Nanobody edits against an actinomycete TetR-type protein

A tyrosine on one of the target's helices stood at the middle of the site, touched by all three binding loops of the starting nanobody (VHH). The target was an HTH tetR-type domain-containing protein from Actinomycetes. Every structure and outcome here reflects a prediction model's view of the interface, not a laboratory measurement.

Target sequence: MLNPRATNDDLTAKARIRNAAMDLFAQYGESRVSLRAIAAEAGVTLGLVQHHFKTKAGLRDAVDQLVGEYFYQAVHSIPGSGTPAEVASARDEAVREMLRENPAVVNYLRRALLEPEPAQSQFLERLVELVRSEVVSLREAGLASTRRRESTQVIAILVRQLGELLLAPLIDAVWDRVAAPGDSAKPHLSITIED

Starting nanobody: QGQLVESGGGLVQPGGSLRLSCADAGDGFSLHSMAWYRQAPGKERELVARISPFGSTDYADFVKGRFTISRDNAKSTLYLQMNSLKPEDTAMYYCARSVSPFYYPDLYYWGQGTRVTVSA

The predicted pose of the binder on its target:
């Protein structure tokens, strides 16, 4: 099983520090978390944290990479066999399952995207760069339509992913309160972006 | 495929070492998954090693411990350090770059390949 938090060598001190930082950043926000608090949570000295990551910004970069690895491994766990639509659907569901299983990832993303601090503007810029490169690459490969503006496609991908991330829990909670005994299936959230 | 250029192949004795390089002239190298594949005469192309855009690596069982994949994003270059080479490692080695950064990590653009021969 591919788990980005685990390594083949058991959790090293470096991995424990990174994992503790992700959990604390997710719970409290980066600005409210000191390197000393991270060291305590990881069961290591402050000096060891500084040895591996130097600064809080360096540690944030490592957490950003870990979050990216969660998404990459979820998509990569699904083989590319089947129609393009079947593969895309299965990979989208794998990402949803990964997020359901990893509330710290969800909370970290929510804070980074909805409550951005000036120091975290690089995360949004990196995400936009990744999605733009994805759109451009897929269009060049003939795997995505070129009928819409590139900028609209980038926004549509980001808003669809963020919308599902943020609003699915609300749908679940409201459904639990309003579903009649005879209702069959919970409504599915669909988000579209128009030019 | 004019964007990926492999080098570093050659003839080597068993037990020897080689370092393969793959220069990527395309944009966005740092965002893409990269891999080395090999194809021996009469066999199918097979994965040797893969490195994600986030730095994690994956090795075929037959090469773990002997080969190391790495990347230098500043130079847009992928490497394969090959140690303790065996005659069965003789093959054409291909650099592969994912078609898209994220959504299709297992579809690749391919280089022309570099030949590695380990003489018994």
């Amino acid at each position: 099983m591919l788990n980005p938090r685990a390594t083949n060598d058991d959790l090293t001190a470096k991995a424990r520090i990174r994992n503790a930082a992700m959990d604390l950043f997710a719970q409290y926000g980066e600005s409210r978390v000191s390197l000393r608090a991270i060291a305590a949570e990881a069961g290591v000295t402050l000096g060891l944290v500084q040895h591996h990551f130097k600064t809080k910004a360096g540690l944030r970069d490592a957490v950003d990479q870990l979050v990216g690895e969660y998404f990459y491994q979820a998509v990569h766990s699904i083989p590319g066999s089947g129609t393009p639509a079947e593969v895309a659907s299965a990979r989208d569901e794998a990402v949803r399952e990964m997020l359901r299983e990893n509330p710290a990832v969800v909370n970290y993303l929510r804070r980074a995207l909805l409550e951005p601090e000036p120091a975290q503007s690089q995360f949004l810029e990196r995400l936009v760069e990744l999605v733009r490169s994805e759109v451009v690459s897929l269009r060049e490969a003939g795997l995505a339509s070129t009928r819409r503006r590139e900028s609209t496609q980038v926004i549509a991908i980001l808003v669809r992913q963020l919308g599902e991330l943020l609003l699915a829990p609300l749908i679940d909670a409201v459904w639990d309160r309003v579903a009649a005994p005879g209702d069959s299936a919970k409504p599915h959230l669909s988000i579209t972006i128009e030019d | 495929q004019g964007q990926l250029v492999e080098s570093g192949g050659g003839l080597v004795q068993p037990g020897g070492s080689l370092r393969l390089s793959c220069a990527d002239a395309g944009d966005g190298f740092s965002l893409h998954s990269m891999a080395w594949y090999r194809q021996a005469p009469g066999k199918e192309r097979e994965l040797v090693a893969r490195i994600s855009p986030f730095g994690s690596t994956d090795y075929a069982d037959f090469v773990k411990g002997r080969f190391t994949i790495s990347r230098d994003n500043a130079k847009s270059t992928l490497y394969l350090q090959m140690n303790s080479l065996k005659p069965e490692d003789t093959a054409m080695y291909y650099c592969a770059r994912s078609v898209s950064p994220f959504y299709y990590p297992d579809l690749y653009y391919w280089g022309q390949g570099t030949r590695v021969t380990v003489s018994a």

Numbering ran sequentially along each chain, not by an antibody scheme. The central tyrosine was target Tyr72. Around it, the binder's CDR2 covered the helix from target Gln65 to His76, CDR1 reached target Glu129, and CDR3 lay across target Arg91, Glu134 and Leu138. Each mutant was made from the running best, initially this nanobody.

Mutant 1. Ser56Arg in CDR2 and Ser100Tyr in CDR3 replaced serines that hydrogen-bonded to target Glu69 and Glu134, respectively; Ser100 also touched target Leu138. After these edits, the binder was predicted to bind far more loosely. It could not be placed reliably on the target. Arginine can pair with glutamate, but either bulky side chain may have crowded a spot suited to a small hydroxyl.

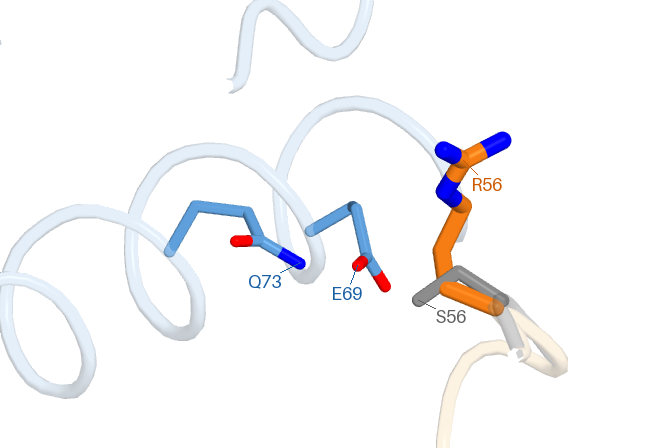
Ser56Arg overlaid on the earlier pose, with the old side chain gray, the new one orange, and target Glu69 and Gln73 blue. Here and below, any dashes link polar atoms that lie close in one sampled model; a bond that most other predictions lack is treated as absent in the text.

Mutant 2. Phe54Arg replaced a CDR2 ring lying against target Gln65, Gly68, Glu69 and Tyr72, and Pro101Ser a CDR3 proline against target Leu130, Ser133 and Glu134. Predicted affinity annotation: a large decline from the running best. No dependable binding mode emerged. Losing the flat ring or loosening the loop could each have been responsible.

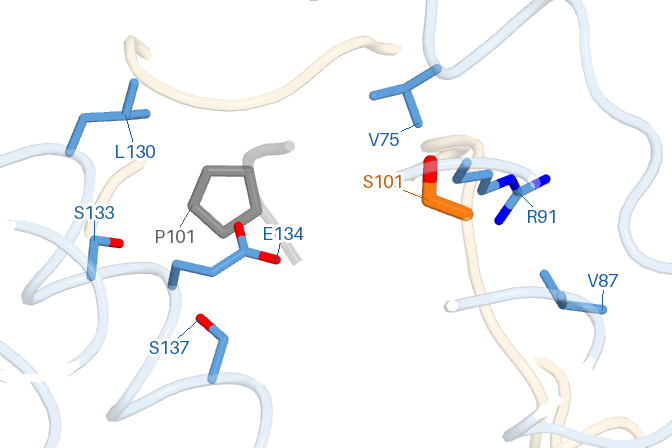
Pro101Ser overlaid on the earlier pose, near target Leu130, Ser133 and Glu134.

Mutant 3. Phe54Gly removed the ring over target Gly68, and Ser56Glu replaced the hydroxyl bonded to target Glu69. From what the model said, these CDR2 edits likely diminished binding greatly. The new contacts were uncertain. Glycine offered no side chain to cover the helix, and the added carboxylate may have repelled target Glu69.

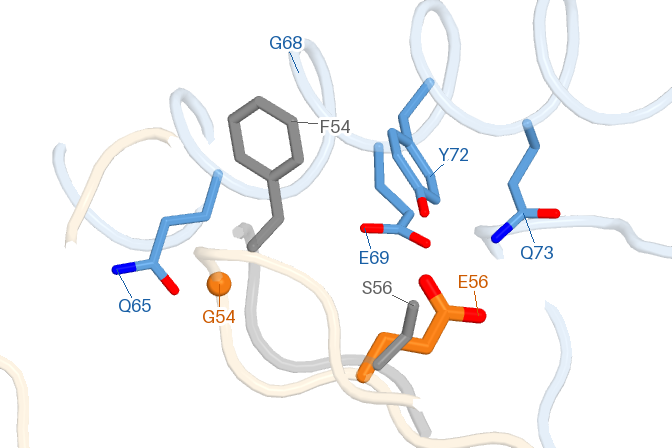
Phe54Gly and Ser56Glu overlaid on the earlier pose, beside target Gly68, Glu69 and Tyr72.

Mutant 4. Ser33Pro changed a CDR1 serine hydrogen-bonded to target Tyr72, and Ser100Met the serine bonded to target Glu134. After these edits, much looser binding was expected. The model found no convincing placement. Neither new side chain could donate a hydrogen bond, and proline may also have strained the backbone.

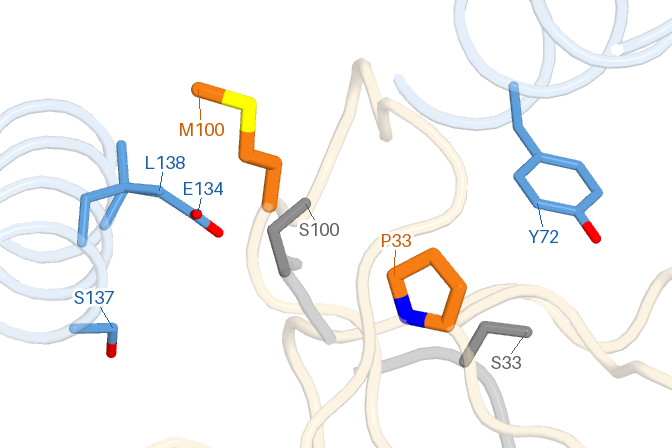
Ser100Met and Ser33Pro with target Tyr72, Glu134 and Leu138.

Mutant 5. Ser52Asn altered a CDR2 serine that bonded to target Glu69 and touched Tyr72. Tyr103Pro replaced a CDR3 residue that touched target Ala88, hydrogen-bonded to Asp92, and held Arg91 and Glu134 through its backbone. Predicted affinity annotation: a steep decline from the running best. The complex was poorly defined. Proline lacks a backbone NH and plausibly disrupted those backbone bonds, though its effect was not isolated.

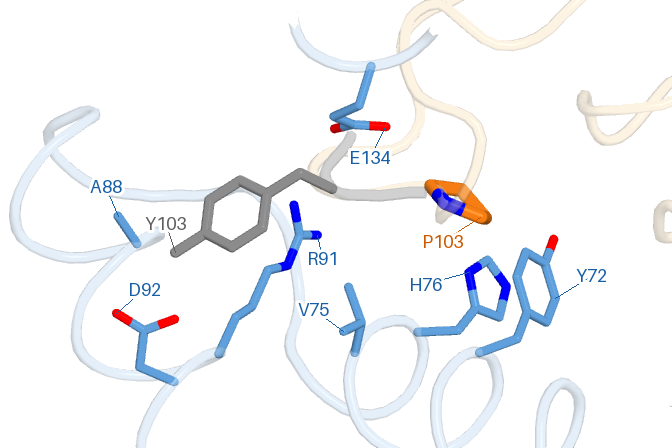
Tyr103Pro overlaid on the earlier pose, among target Ala88, Arg91, Asp92 and Glu134.

Mutant 6. Phe54Leu and Pro101Leu put leucine in place of the ring beside target Gly68 and the proline beside target Leu130. From what the model said, the pair likely weakened binding severely. No trustworthy contacts could be read. Both positions stayed nonpolar, suggesting that shape or rigidity mattered at one or both.

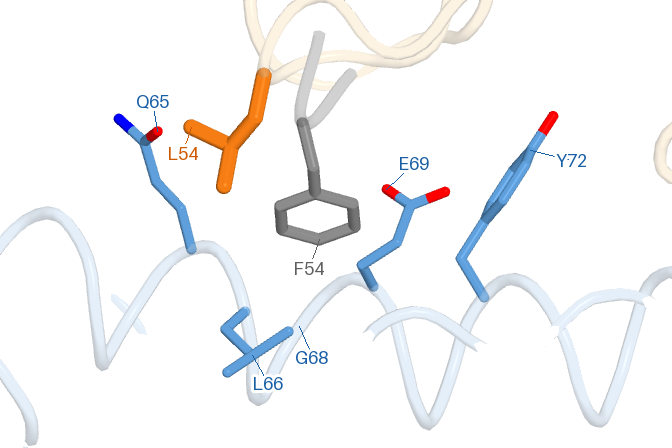
Phe54Leu overlaid on the earlier pose, near target Gln65, Gly68, Glu69 and Tyr72.

Mutant 7. Phe54Ser and Ser56Asn changed the ring along the target's Tyr72 helix and a serine bonded to target Glu69. After these edits, the binder was predicted to bind more loosely. Its position was unresolved. Asparagine could in principle still donate a hydrogen bond, but serine probably could not replace the ring's broad surface.

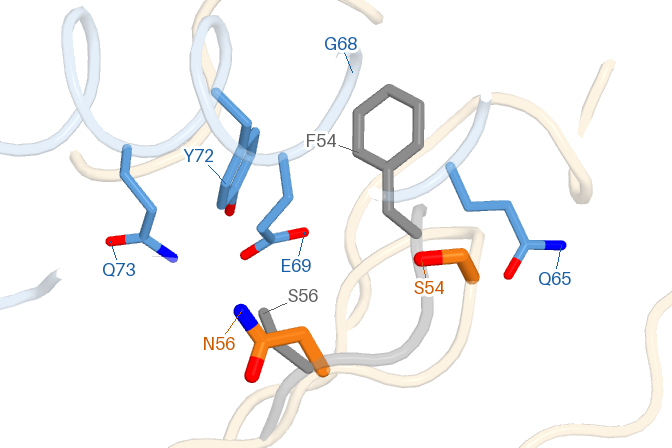
Phe54Ser and Ser56Asn overlaid on the earlier pose, beside target Gly68, Glu69 and Tyr72.

Mutant 8. Ser52Tyr and Phe54Gln replaced CDR2 residues that both contacted target Glu69 and Tyr72. Predicted affinity annotation: a large drop from the running best. The model settled on no reliable arrangement. Tyrosine may have been too big for the serine's place, and glutamine too polar and flexible for the phenylalanine's.

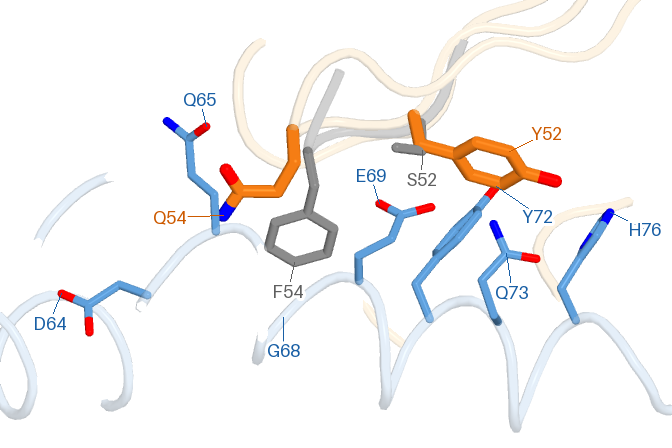
Phe54Gln and Ser52Tyr overlaid on the earlier pose, near target Gln65, Glu69, Tyr72 and His76.

Mutant 9. In CDR3, Ser100Asn changed the serine against target Glu134 and Leu138, and Tyr109Phe took the hydroxyl from a residue that grazed target Ala141. From what the model said, the edits likely diminished binding sharply. No clear interface remained. Position 100 was the likelier cause, given its closer contacts, but the edits were not tested apart.

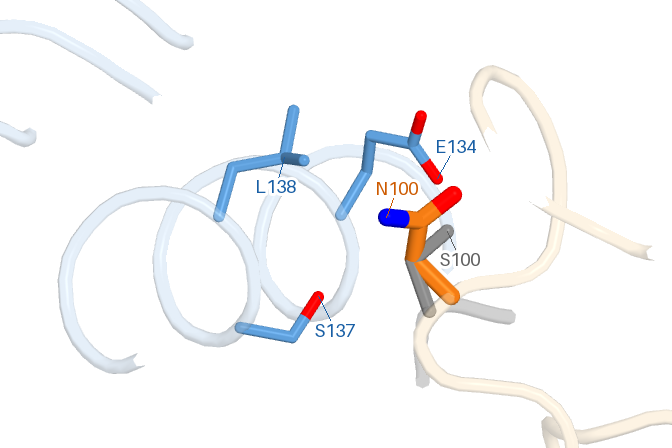
Ser100Asn with target Glu134, Ser137 and Leu138.

Mutant 10. Tyr104Val replaced a CDR3 ring resting on target Leu138 and Leu143, and Pro105Asp a proline on target Tyr72 and Val75. After these edits, far looser binding was predicted. The binder's placement was doubtful. Valine may have fallen short of the leucines, while aspartate would have brought charge to a largely nonpolar patch.

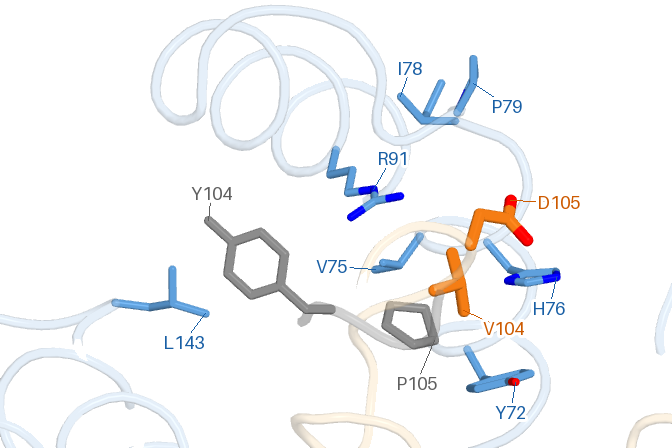
Tyr104Val and Pro105Asp overlaid on the earlier pose, near target Tyr72, Val75 and Leu143.

Mutant 11. Gly28Asn changed a CDR1 residue with no lasting target contact, and Asp106Asn neutralized a CDR3 residue salt-bridged to target Arg91. Predicted affinity annotation: an improvement over the running best, so both edits were carried forward. Binder Asn28 brushed target Ser133, while Asn106 hydrogen-bonded to the backbone of target Ile78 and touched Gly80. Binder Tyr103 lost its bond to target Asp92 but gained packing against Arg91, Leu138 and Ile157, and binder Pro105 left target Tyr72. Trading the salt bridge for a backbone contact may have let CDR3 settle better, although Asn28 could have contributed.

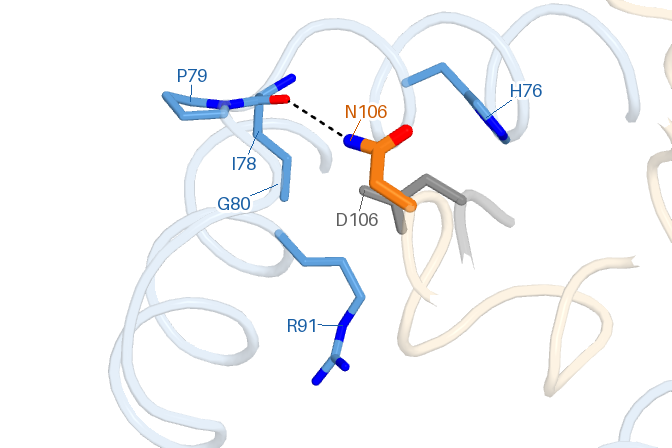
Asp106Asn with target Ile78, Gly80 and Arg91.

Mutant 12. Tyr103Ile replaced the ring now against target Arg91, Glu134, Leu138 and Ile157, and Tyr109His the residue skimming target Ala141. From what the model said, the pair likely enhanced binding greatly, and this mutant became the running best. Binder Ile103 kept the backbone bonds to target Arg91 and Glu134 and the packing against Glu134 and Leu138; binder His109 made no consistent contact. Binder Val99 gained a backbone bond to target Ser137 and binder Leu31 regained target Glu129, while binder Asn106 lost its bond to target Ile78. A compact hydrophobe that retained its backbone NH may have fitted better, but neither edit could be credited alone.

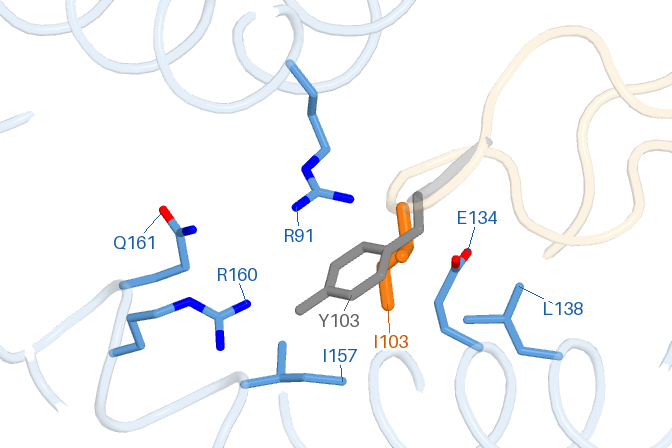
Tyr103Ile with target Arg91, Glu134, Leu138 and Ile157.

Mutant 13. Pro53Leu changed a CDR2 proline against target Tyr72, and Asn106Asp restored the original charge at a residue touching target Gly80. After these edits, the binder was expected to bind much more loosely. No credible complex was obtained. Aspartate had been accommodated in the starting design, so it may have suited the altered CDR3 less well, or leucine may have disturbed CDR2.

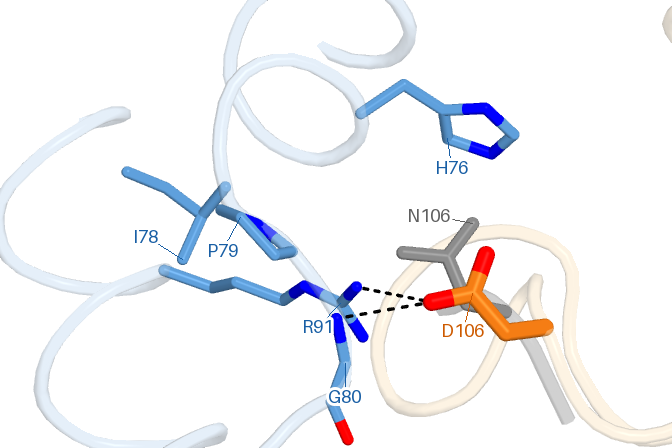
Asn106Asp with target Ile78, Gly80 and Arg91.

Mutant 14. Leu31Phe enlarged a CDR1 residue against target Glu129 and Leu130, and Phe54Leu shrank the one against target Gln65, Gly68 and Glu69. Predicted affinity annotation: a large decline from the running best. The new contacts could not be assigned. Crowding at position 31 was possible, and the result also fitted a need for the ring at 54.

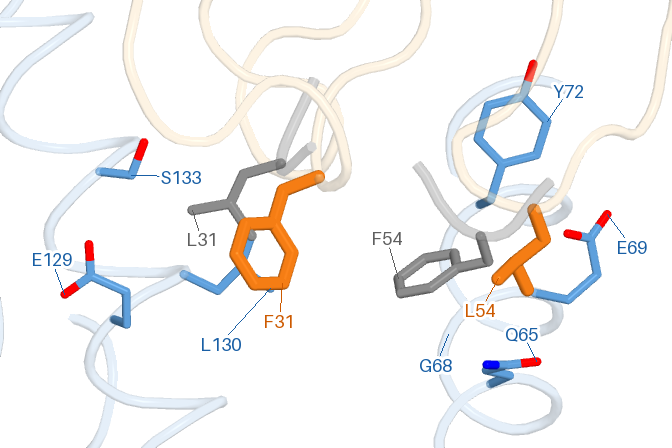
Phe54Leu and Leu31Phe with target Gly68, Glu69, Glu129 and Leu130.

Mutant 15. Pro53Leu again replaced the proline on target Tyr72, now with Leu107Arg at a CDR3 residue resting on target Leu143. From what the model said, the pair likely had little or no effect on binding, and neither edit was kept. Binder Leu53 still lay against target Tyr72, Arg107 only grazed target Leu143, and binder Leu31 gained target Ser133. This tolerance of Leu53 pointed to Asn106Asp as the likelier problem in mutant 13.

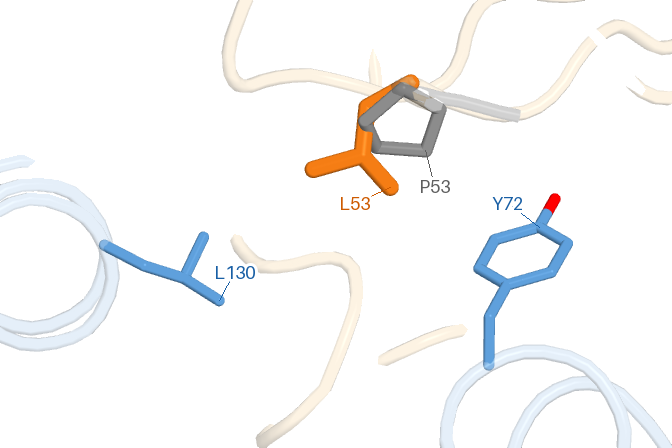
Pro53Leu with target Tyr72 and Leu130.

Mutant 16. Val99Thr changed a CDR3 residue that touched target Ser137 and bonded to it through the backbone, and Pro101Ile the proline against target Glu134. After these edits, far weaker binding was predicted. Binder Thr99 lost that bond and only brushed target Ser137 and Ala141. Binder Ile101 touched target Leu130 and made a backbone bond to Glu134, but binder Phe102 lost target Tyr72. The loop had probably shifted, at a cost the new bond did not repay.

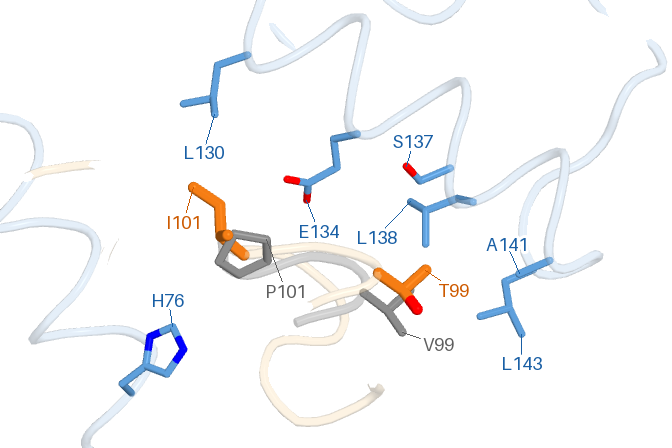
Pro101Ile and Val99Thr with target Leu130, Glu134, Ser137 and Ala141.

Mutant 17. Phe54Gln replaced the ring on target Gln65, Gly68 and Glu69, and Ser100Arg the serine at target Glu134 and Leu138. Predicted affinity annotation: a steep fall from the running best. The binder had no well-defined position. Any attraction between arginine and target Glu134 was presumably outweighed by its bulk or by the missing ring.

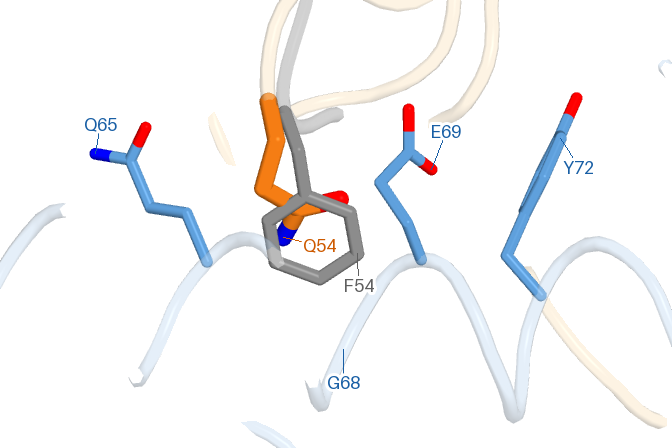
Phe54Gln overlaid on the earlier pose, beside target Gln65, Gly68, Glu69 and Tyr72.

The best design overall was mutant 12, carrying Gly28Asn, Tyr103Ile, Asp106Asn and Tyr109His. It was predicted to bind far better than the starting nanobody, with moderate confidence in the modelled interface.

Final nanobody: QGQLVESGGGLVQPGGSLRLSCADAGDNFSLHSMAWYRQAPGKERELVARISPFGSTDYADFVKGRFTISRDNAKSTLYLQMNSLKPEDTAMYYCARSVSPFIYPNLYHWGQGTRVTVSA

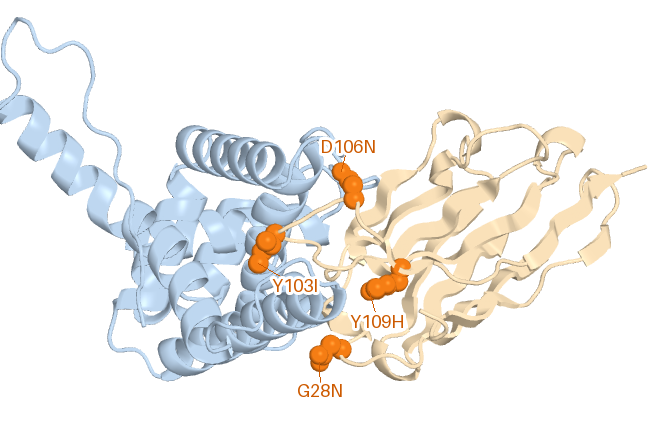
The whole final complex, with the target pale blue, the binder pale orange, and side chains that differ from the start as orange spheres.

Along the target's Tyr72 helix, the predictions favored binder Phe54 over target Gly68, where the lack of a side chain plausibly left room for a flat ring, and small hydrogen-bond donors, Ser52 and Ser56, facing target Glu69. Binder Ser33 and Pro53 lay against target Tyr72, and leucine appeared tolerable at 53.

In CDR3, they favored binder Val99 at target Ser137, a small Ser100 and rigid Pro101 at target Glu134, and isoleucine at 103 with its backbone bonded to target Arg91 and Glu134. Nonpolar packing came from binder Phe102 on target Phe71, Tyr72 and Leu130, binder Tyr104 on target Val87, Leu138 and Leu143, and binder Pro105 on target Val75 and Ile78. Neutral asparagine was preferred to aspartate at binder position 106.

Because every mutant carried paired edits, these preferences remained inferences. On the binder, the predictions argued against removing the ring at 54, enlarging the interface serines, replacing Pro101, putting proline at 103, and placing negative charge at 56, 105 or 106.